# Mutating a minibinder against a fungal Sen15 domain

The target is a Sen15 domain-containing protein from the fungal order Cantharellales; Sen15 is a subunit of the tRNA-splicing endonuclease.

Target sequence: MEGHPCVRDPLLELCIAHHVSYKYNDLQTVCARYPKHAQSLFQTYNDMIYVQQWVDVNVVEIAELSRAIVTGRKAADEPMRIVVPCSLSENLSIKWLNDVFQNCSPIPNEIWIGIVGDDSSMVYYKLSKGIVKPPM

Starting binder, 81 residues: MYDKDGFRIDPDLVVYLDEETGRWRWVLFVRVTPEDGDDSDTAAAEIKPGPGNIISLRSLARDVEALADEAMAELRRRLAQ

A model of the two together, with the target as the first chain:
């Protein structure tokens, strides 16, 4: 057996270092289930709560997408927004982007992609589902 | 969305299925508004990408920055006069 006891799960250390509350048990579990996207998920979740100060922020696993998304409201009387955490290093198929819409209930007209940059910066791009070829 | 140089940058990626070809396509649209300006002071720039089905987020981010710079330059010209 090739044991390497010094190797640690960097996702767990990241979660602990940020002292995430316990909705954080759910977040740590979700991050462990989807380790490829754990950093972007954690960074997006923290940004939505602590920087953007959104309310009703929840992490939702979508097995069909092999990742989790984050939902929340900008204020209690604002509509729910859906944010897909992504890393700047990712390549996404356009079909997969449409599949994100199809796996939300009810199907939204728009979602957001939360992009974590190389310097841990956050930007949010709106993703809209077009019905017809846009006039150009 | 993000802020740059006193402007608010609002990117919108529109994805759709082209019924004539059966292929997924997309358009990137970037709207720019001065942070302290009237909403009527908005400028926009857009590109219609080619037939690729894969979006590199790094390339997308570069396209957003280029379109934002174009729209900000247009707004600066308009507001200077």
């Amino acid at each position: 057996m090739e044991g390497h006891p010094c190797v640690r799960d960097p996702l767990l250390e990241l979660c602990i270092a940020h002292h995430v509350s316990y909705k954080y048990n759910d977040l740590q579990t979700v991050c462990a289930r989807y380790p490829k996207h754990a950093q972007s998920l954690f960074q997006t979740y923290n940004d939505m709560i602590y920087v953007q100060q959104w309310v009703d922020v929840n992490v939702v696993e979508i097995a069909e997408l092999s990742r989790a998304i984050v939902t929340g409201r900008k204020a209690a009387d604002e509509p729910m927004r859906i944010v897909v955490p992504c890393s700047l290093s990712e390549n996404l198929s356009i079909k997969w982007l449409n599949d994100v819409f199809q796996n939300c209930s009810p199907i939204p007209n728009e979602i957001w992609i939360g992009i974590v940059g190389d310097d841990s910066s956050m930007v949010y791009y709106k993703l809209s589902k077009g019905i017809v070829k846009p006039p150009m | 969305m993000y802020d740059k140089d006193g402007f608010r940058i609002d990117p919108d990626l529109v994805v759709y299925l082209d019924e004539e070809t059966g292929r997924w396509r997309w358009v990137l649209f970037v709207r720019v508004t001065p942070e302290d300006g009237d909403d009527s002071d908005t400028a926009a720039a857009e590109i219609k990408p080619g037939p690729g089905n894969i979006i590199s987020l790094r390339s997308l981010a570069r396209d957003v920055e280029a379109l934002a710079d174009e729209a900000m330059a247009e707004l600066r010209r308009r507001l200077a006069q």

The site has two neighbouring parts. Target Y124 to G130 offers backbone hydrogen bonds, mainly to the binder's second strand. Target L88, L92, I94 and I115 form a hydrophobic surface that meets the binder's third strand, a loop and the start of its helix.

All structures and outcomes here are computed predictions, not measurements. Each trial is compared with the parent, the best design up to that point.

## Trial 1: L13Q, E46D, R58N

Binder L13 lies against target L127 and shares backbone hydrogen bonds with K126 and S128. Binder E46 grazes target M136, while R58 contacts target L88 and forms a salt bridge with D118.

The combination is predicted to be deleterious. Q13 keeps the strand pairing, D46 makes no lasting contact, and N58 stays on L88 without the salt bridge. Placing a polar amide against L127 is one plausible cost.

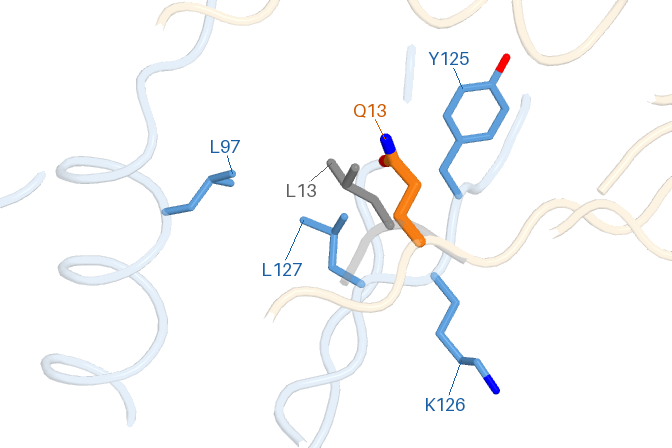
L13Q near target L97, Y125, K126 and L127, with the old side chain gray, the new one orange and target residues blue. Each close-up shows one of several predicted models, with close polar atoms joined by dashes; the text follows the consensus of the predictions, so the two can differ.

## Trial 2: S56V, L57F, V64T

Binder S56 skims target E90 and N91, and V64 rests on target Y125. Binder L57 nestles among target L88, E90, L92 and I115, its backbone bonded to E90.

The prediction is strongly deleterious, and the variant cannot be placed reliably on the target. Phenylalanine may overfill the leucine's pocket, though either accompanying mutation could contribute.

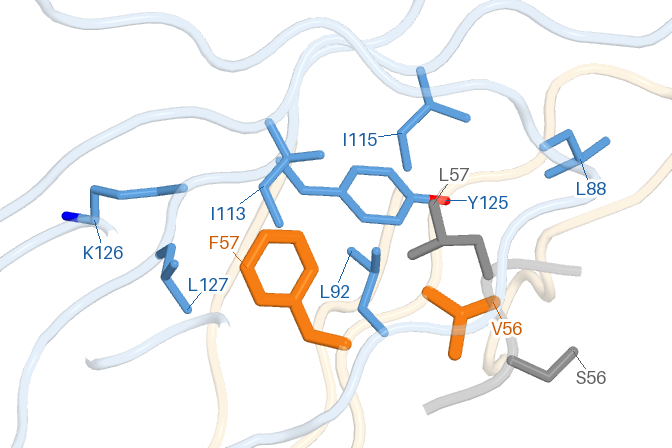
L57F and S56V laid onto the parent's pose, near target L88, L92, I115 and Y125.

## Trial 3: E46A, A61Y

Binder E46 has only its glancing contact with target M136, and A61 just reaches target L88 and Y125.

This pair is predicted to be neutral. A46 has no steady partner, while Y61 lies against L88 and V123. There seems to be room for a ring here, with no evident reward for filling it.

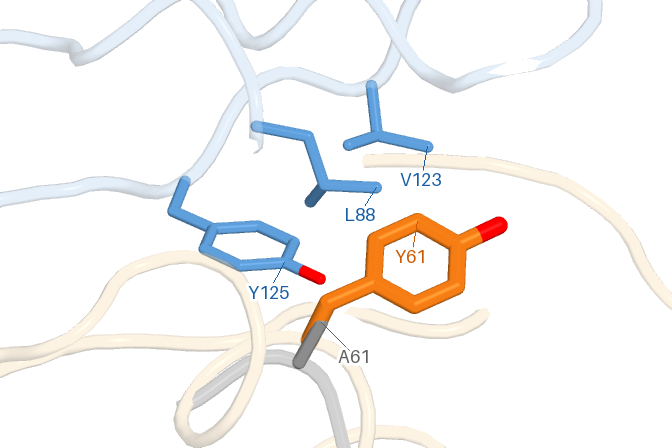
A61Y with target L88, V123 and Y125.

## Trial 4: Y16A, I55L

Binder Y16 covers target G130, K133 and P134. Binder I55 touches target I94 and makes a backbone hydrogen bond with L92.

Together the mutations are predicted to be deleterious. A16 reaches only G130, and L55 keeps the backbone bond while shifting its packing to L92. Losing the broad aromatic surface seems the likelier cost, since the other exchange is conservative.

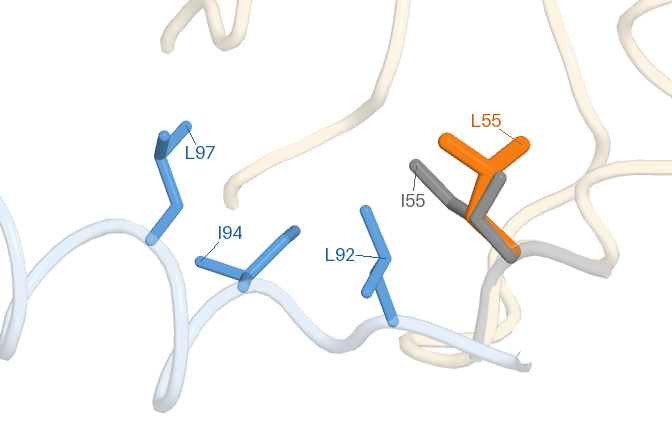
I55L with target L92, I94 and L97.

## Trial 5: L13K, V15H

Binder L13 sits against target L127, and both residues pair with the target's backbone, V15 through S128 and G130.

A deleterious effect is predicted. The backbone bonds survive and K13 still meets L127, but binder W24 loses target I94 and N98 as W26 picks up L97. Polar side chains probably suit this largely hydrophobic face of the strand poorly.

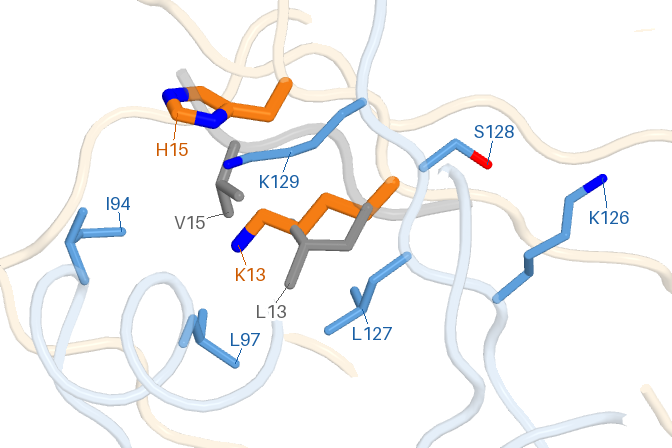
V15H and L13K near target I94, L97, L127 and S128.

## Trial 6: V15A, E46V, I54A

Binder V15 bonds to target S128 and G130 through its backbone, E46 brushes target M136, and I54 leans on target S93.

The set comes out neutral in the prediction. A15 retains the bonds, V46 makes no steady contact, and A54 only skims L92 and S93. None of the three original side chains appears essential.

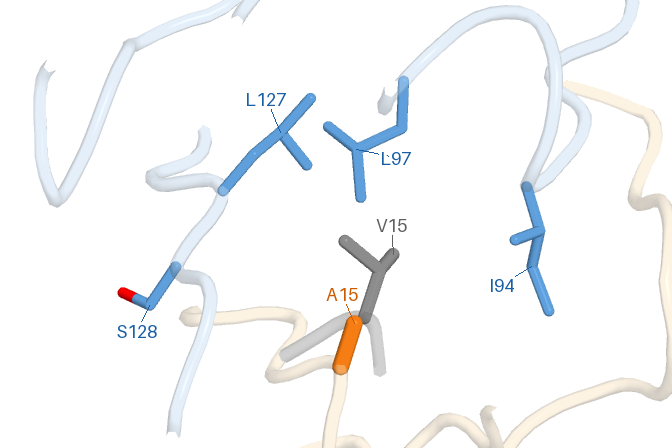
V15A with target I94, L97, L127 and S128.

## Trial 7: L13D, L57A

Binder L13 contacts target L127, and L57 fills the pocket lined by target L88, E90, L92 and I115.

This variant is predicted to be strongly deleterious. Both positions keep their backbone bonds, but A57 packs only against L88, and D13 puts a carboxylate beside L127. An underfilled pocket and a charge against a hydrophobic surface could each be costly.

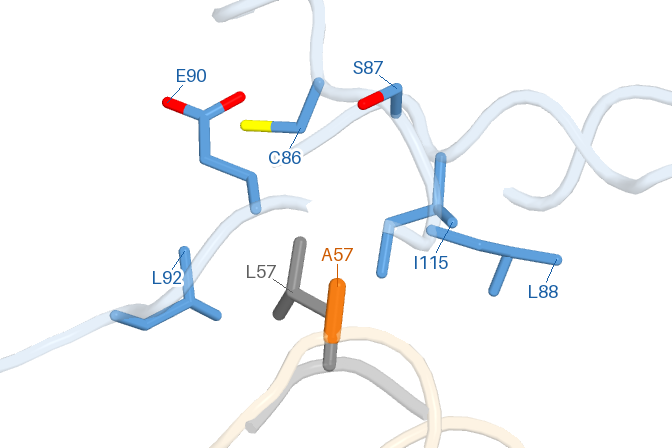
L57A with target C86, L88, E90, L92 and I115.

## Trial 8: P11D, Y16L, I55F

Binder P11 rests on target Y125 and makes a backbone bond with K126. Binder Y16 spans target G130, K133 and P134, while I55 meets target L92 and I94.

The predicted effect is strongly deleterious, and no dependable binding mode emerges. Without contacts to inspect, the cause is uncertain: aspartate may suit Y125 poorly, or phenylalanine may crowd the loop.

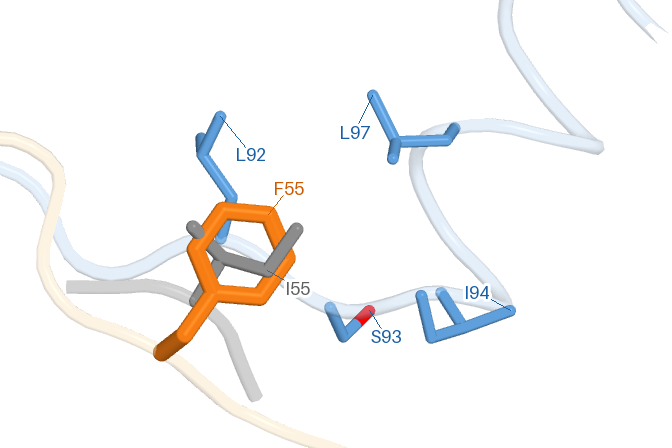
I55F near target L92, S93, I94 and L97.

## Trial 9: I54M, R58A

Binder I54 touches target S93, and R58 contacts target L88 and pairs with D118.

These mutations are predicted to be neutral. M54 spreads over N91, L92 and S93, while A58 keeps only a backbone bond to L88. The salt bridge therefore looks dispensable, unless the methionine compensates, which shifts suspicion in trial 1 toward L13Q.

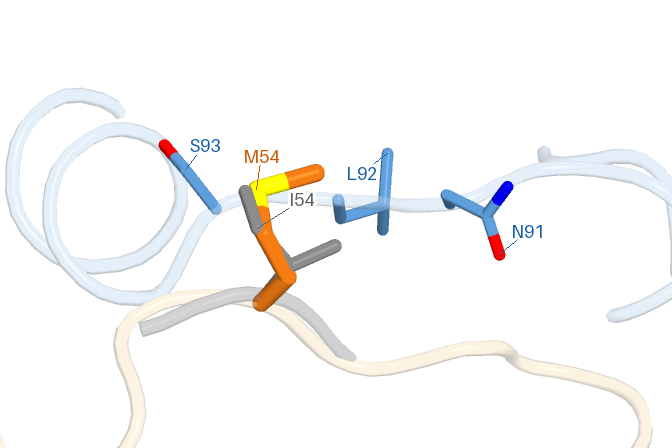
I54M with target N91, L92 and S93.

## Trial 10: D12H, I55L

Binder D12 forms a salt bridge with target K126 and a hydrogen bond to S128. Binder I55 touches target I94 and bonds to the backbone of L92.

The pair is predicted to be beneficial, and this variant becomes the parent. H12 gives up the salt bridge but still contacts K126 and bonds to S128. L55 keeps only its backbone bond, and binder V15 gains target K129. Since I55L also appeared in unfavourable trial 4, the histidine may be responsible, perhaps by lying well along the strand, but neither mutation is tested alone.

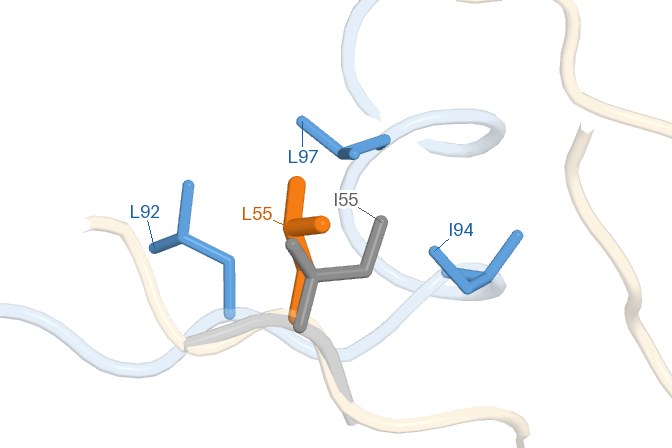
I55L with target L92, I94 and L97.

## Trial 11: V27I, T42V, L55V

Binder V27 and T42 have no persistent contact with the target, and L55 makes its backbone bond with target L92.

A beneficial effect is predicted, and all three mutations are carried forward. Their own contacts are unchanged, but binder W26 gains target L92, S93 and L97, while V15 loses I94, L127 and K129. A smaller residue at 55 may let the tryptophan settle closer, or I27 and V42 may adjust the binder's sheet.

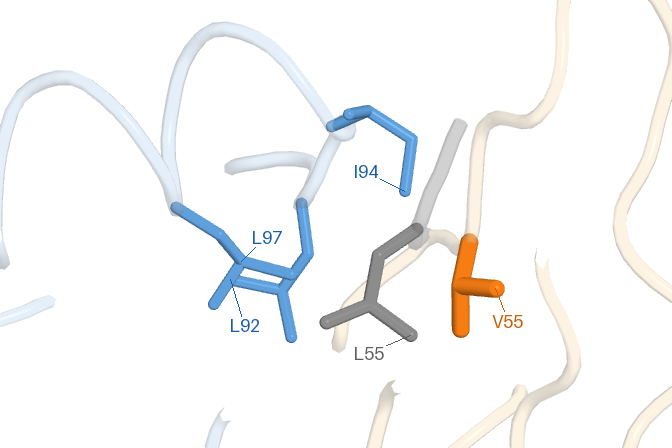
L55V with target L92, I94 and L97.

## Trial 12: V15D, V55F, L57E

In the new parent, binder V15 touches target L97, and V55 bonds to the backbone of target L92. Binder L57 occupies its pocket, which now includes target C86.

The outcome is predicted to be strongly deleterious. D15 gains a salt bridge with K129 and F55 reaches I94, but E57 retains only L88 and I115 and loses its backbone bond to E90. Binder W26 also leaves L92 and S93. Burying a charge in the pocket probably outweighs the new contacts.

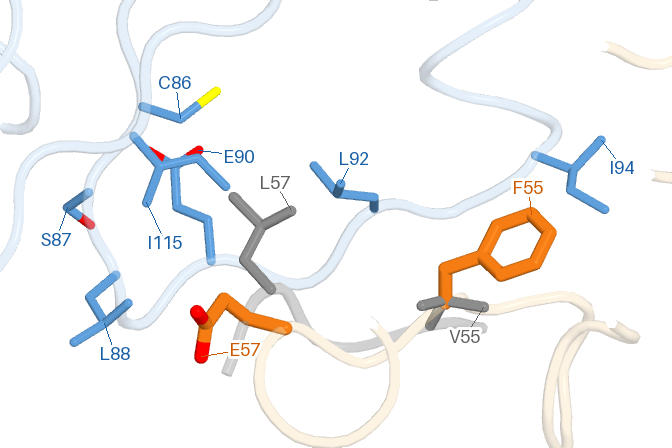
L57E and V55F near target L88, E90, L92, I94 and I115.

## Trial 13: L13D, V55D, L57N

Binder L13 lies on target L127, V55 pairs with target L92, and L57 sits in the pocket around target L88 and I115.

Again the prediction is strongly deleterious. The backbone bonds persist and N57 adds a hydrogen bond to the backbone of S87, but its packing against C86, E90 and L92 is gone. A new bond apparently cannot offset making these hydrophobic positions polar.

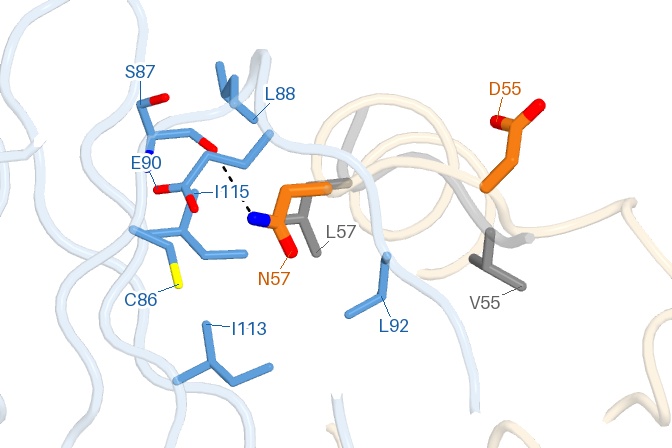
L57N and V55D near target C86, S87, L88, L92 and I115.

## Trial 14: V14L, R58I, A61M

Binder V14 contacts target V132, R58 meets target L88 and D118, and A61 lightly touches target L88 and Y125.

These changes are predicted to be strongly deleterious. L14 shifts to G130, I58 keeps L88 without the salt bridge, and M61 reaches L88 and I115. Binder W26 loses L92, S93 and L97. Since A58 and Y61 were tolerated earlier, neither the lost charge nor bulk at 61 is a sufficient explanation; the new shapes may together displace the binder.

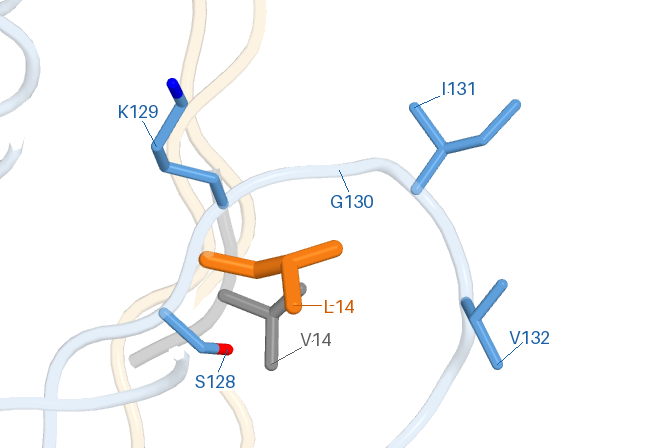
V14L with target S128, K129, G130, I131 and V132.

## Trial 15: F7Y, V55I

Binder F7 makes no steady contact with the target, and V55 supplies the backbone bond to target L92.

The result is predicted to be neutral, so the parent stays. Y7 remains away from the interface and I55 keeps the bond, while binder V14 and Y16 gain contacts around target P134. Isoleucine doing about as well as valine weakens the idea that a smaller residue at 55 explains trial 11.

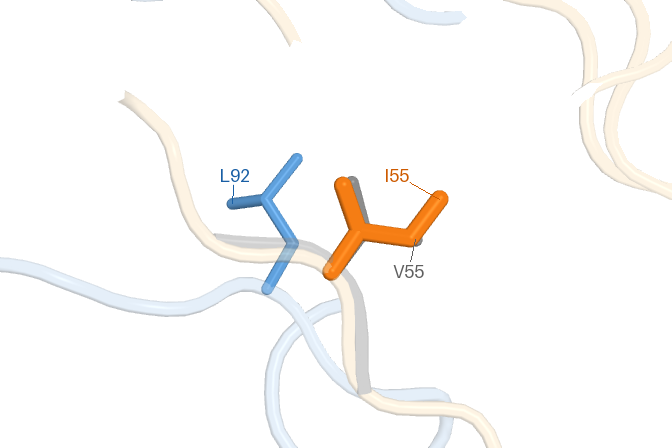
V55I with target L92.

## Trial 16: V55L, L57H

Binder V55 bonds to target L92, and L57 contacts target C86, L88, E90, L92 and I115.

This pair is predicted to be deleterious. L55 adds packing against L92, and H57 keeps the leucine's contacts except C86. Leucine at 55 was tolerated earlier, so the likelier problem is a flat, polar ring in a largely aliphatic pocket.

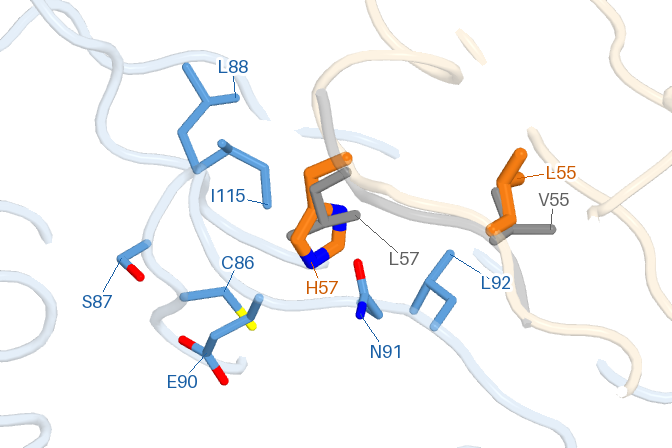
L57H and V55L near target C86, L88, E90, L92 and I115.

## What the target wants from a binder

The best design comes from trial 11. It carries D12H, V27I, T42V and I55V and is predicted to bind far better than the starting design, with a confidently modelled interface.

Final sequence: MYDKDGFRIDPHLVVYLDEETGRWRWILFVRVTPEDGDDSDVAAAEIKPGPGNIVSLRSLARDVEALADEAMAELRRRLAQ

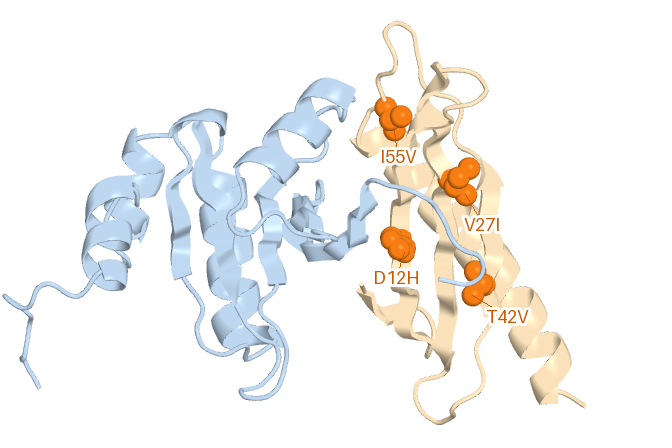
The final complex, with the target pale blue, the binder pale orange and side chains that differ from the start as orange spheres.

The predictions favor backbone pairing from binder positions 11, 13 and 15 to target K126, S128 and G130, and from 55 and 57 to target L92 and E90, supported by well-fitted hydrophobic side chains. Leucine is preferred at 57, in the pocket, and at 13, against target L127. Every variant replacing either fares worse, although always alongside other mutations.

Binder W24 and W26 cover the surface around target I94, while P11, L60 and V64 rest on target Y125. The models also favor keeping V14 and Y16, a small nonpolar residue at 15, valine or isoleucine at 55, and H12, I27 and V42, whose separate contributions are unresolved. Binder positions 46 and 54 look permissive.

The main things to avoid are polar or charged side chains at 13 and 57, and a much smaller or larger residue at 57. Salt bridges appear to matter less here than hydrophobic fit.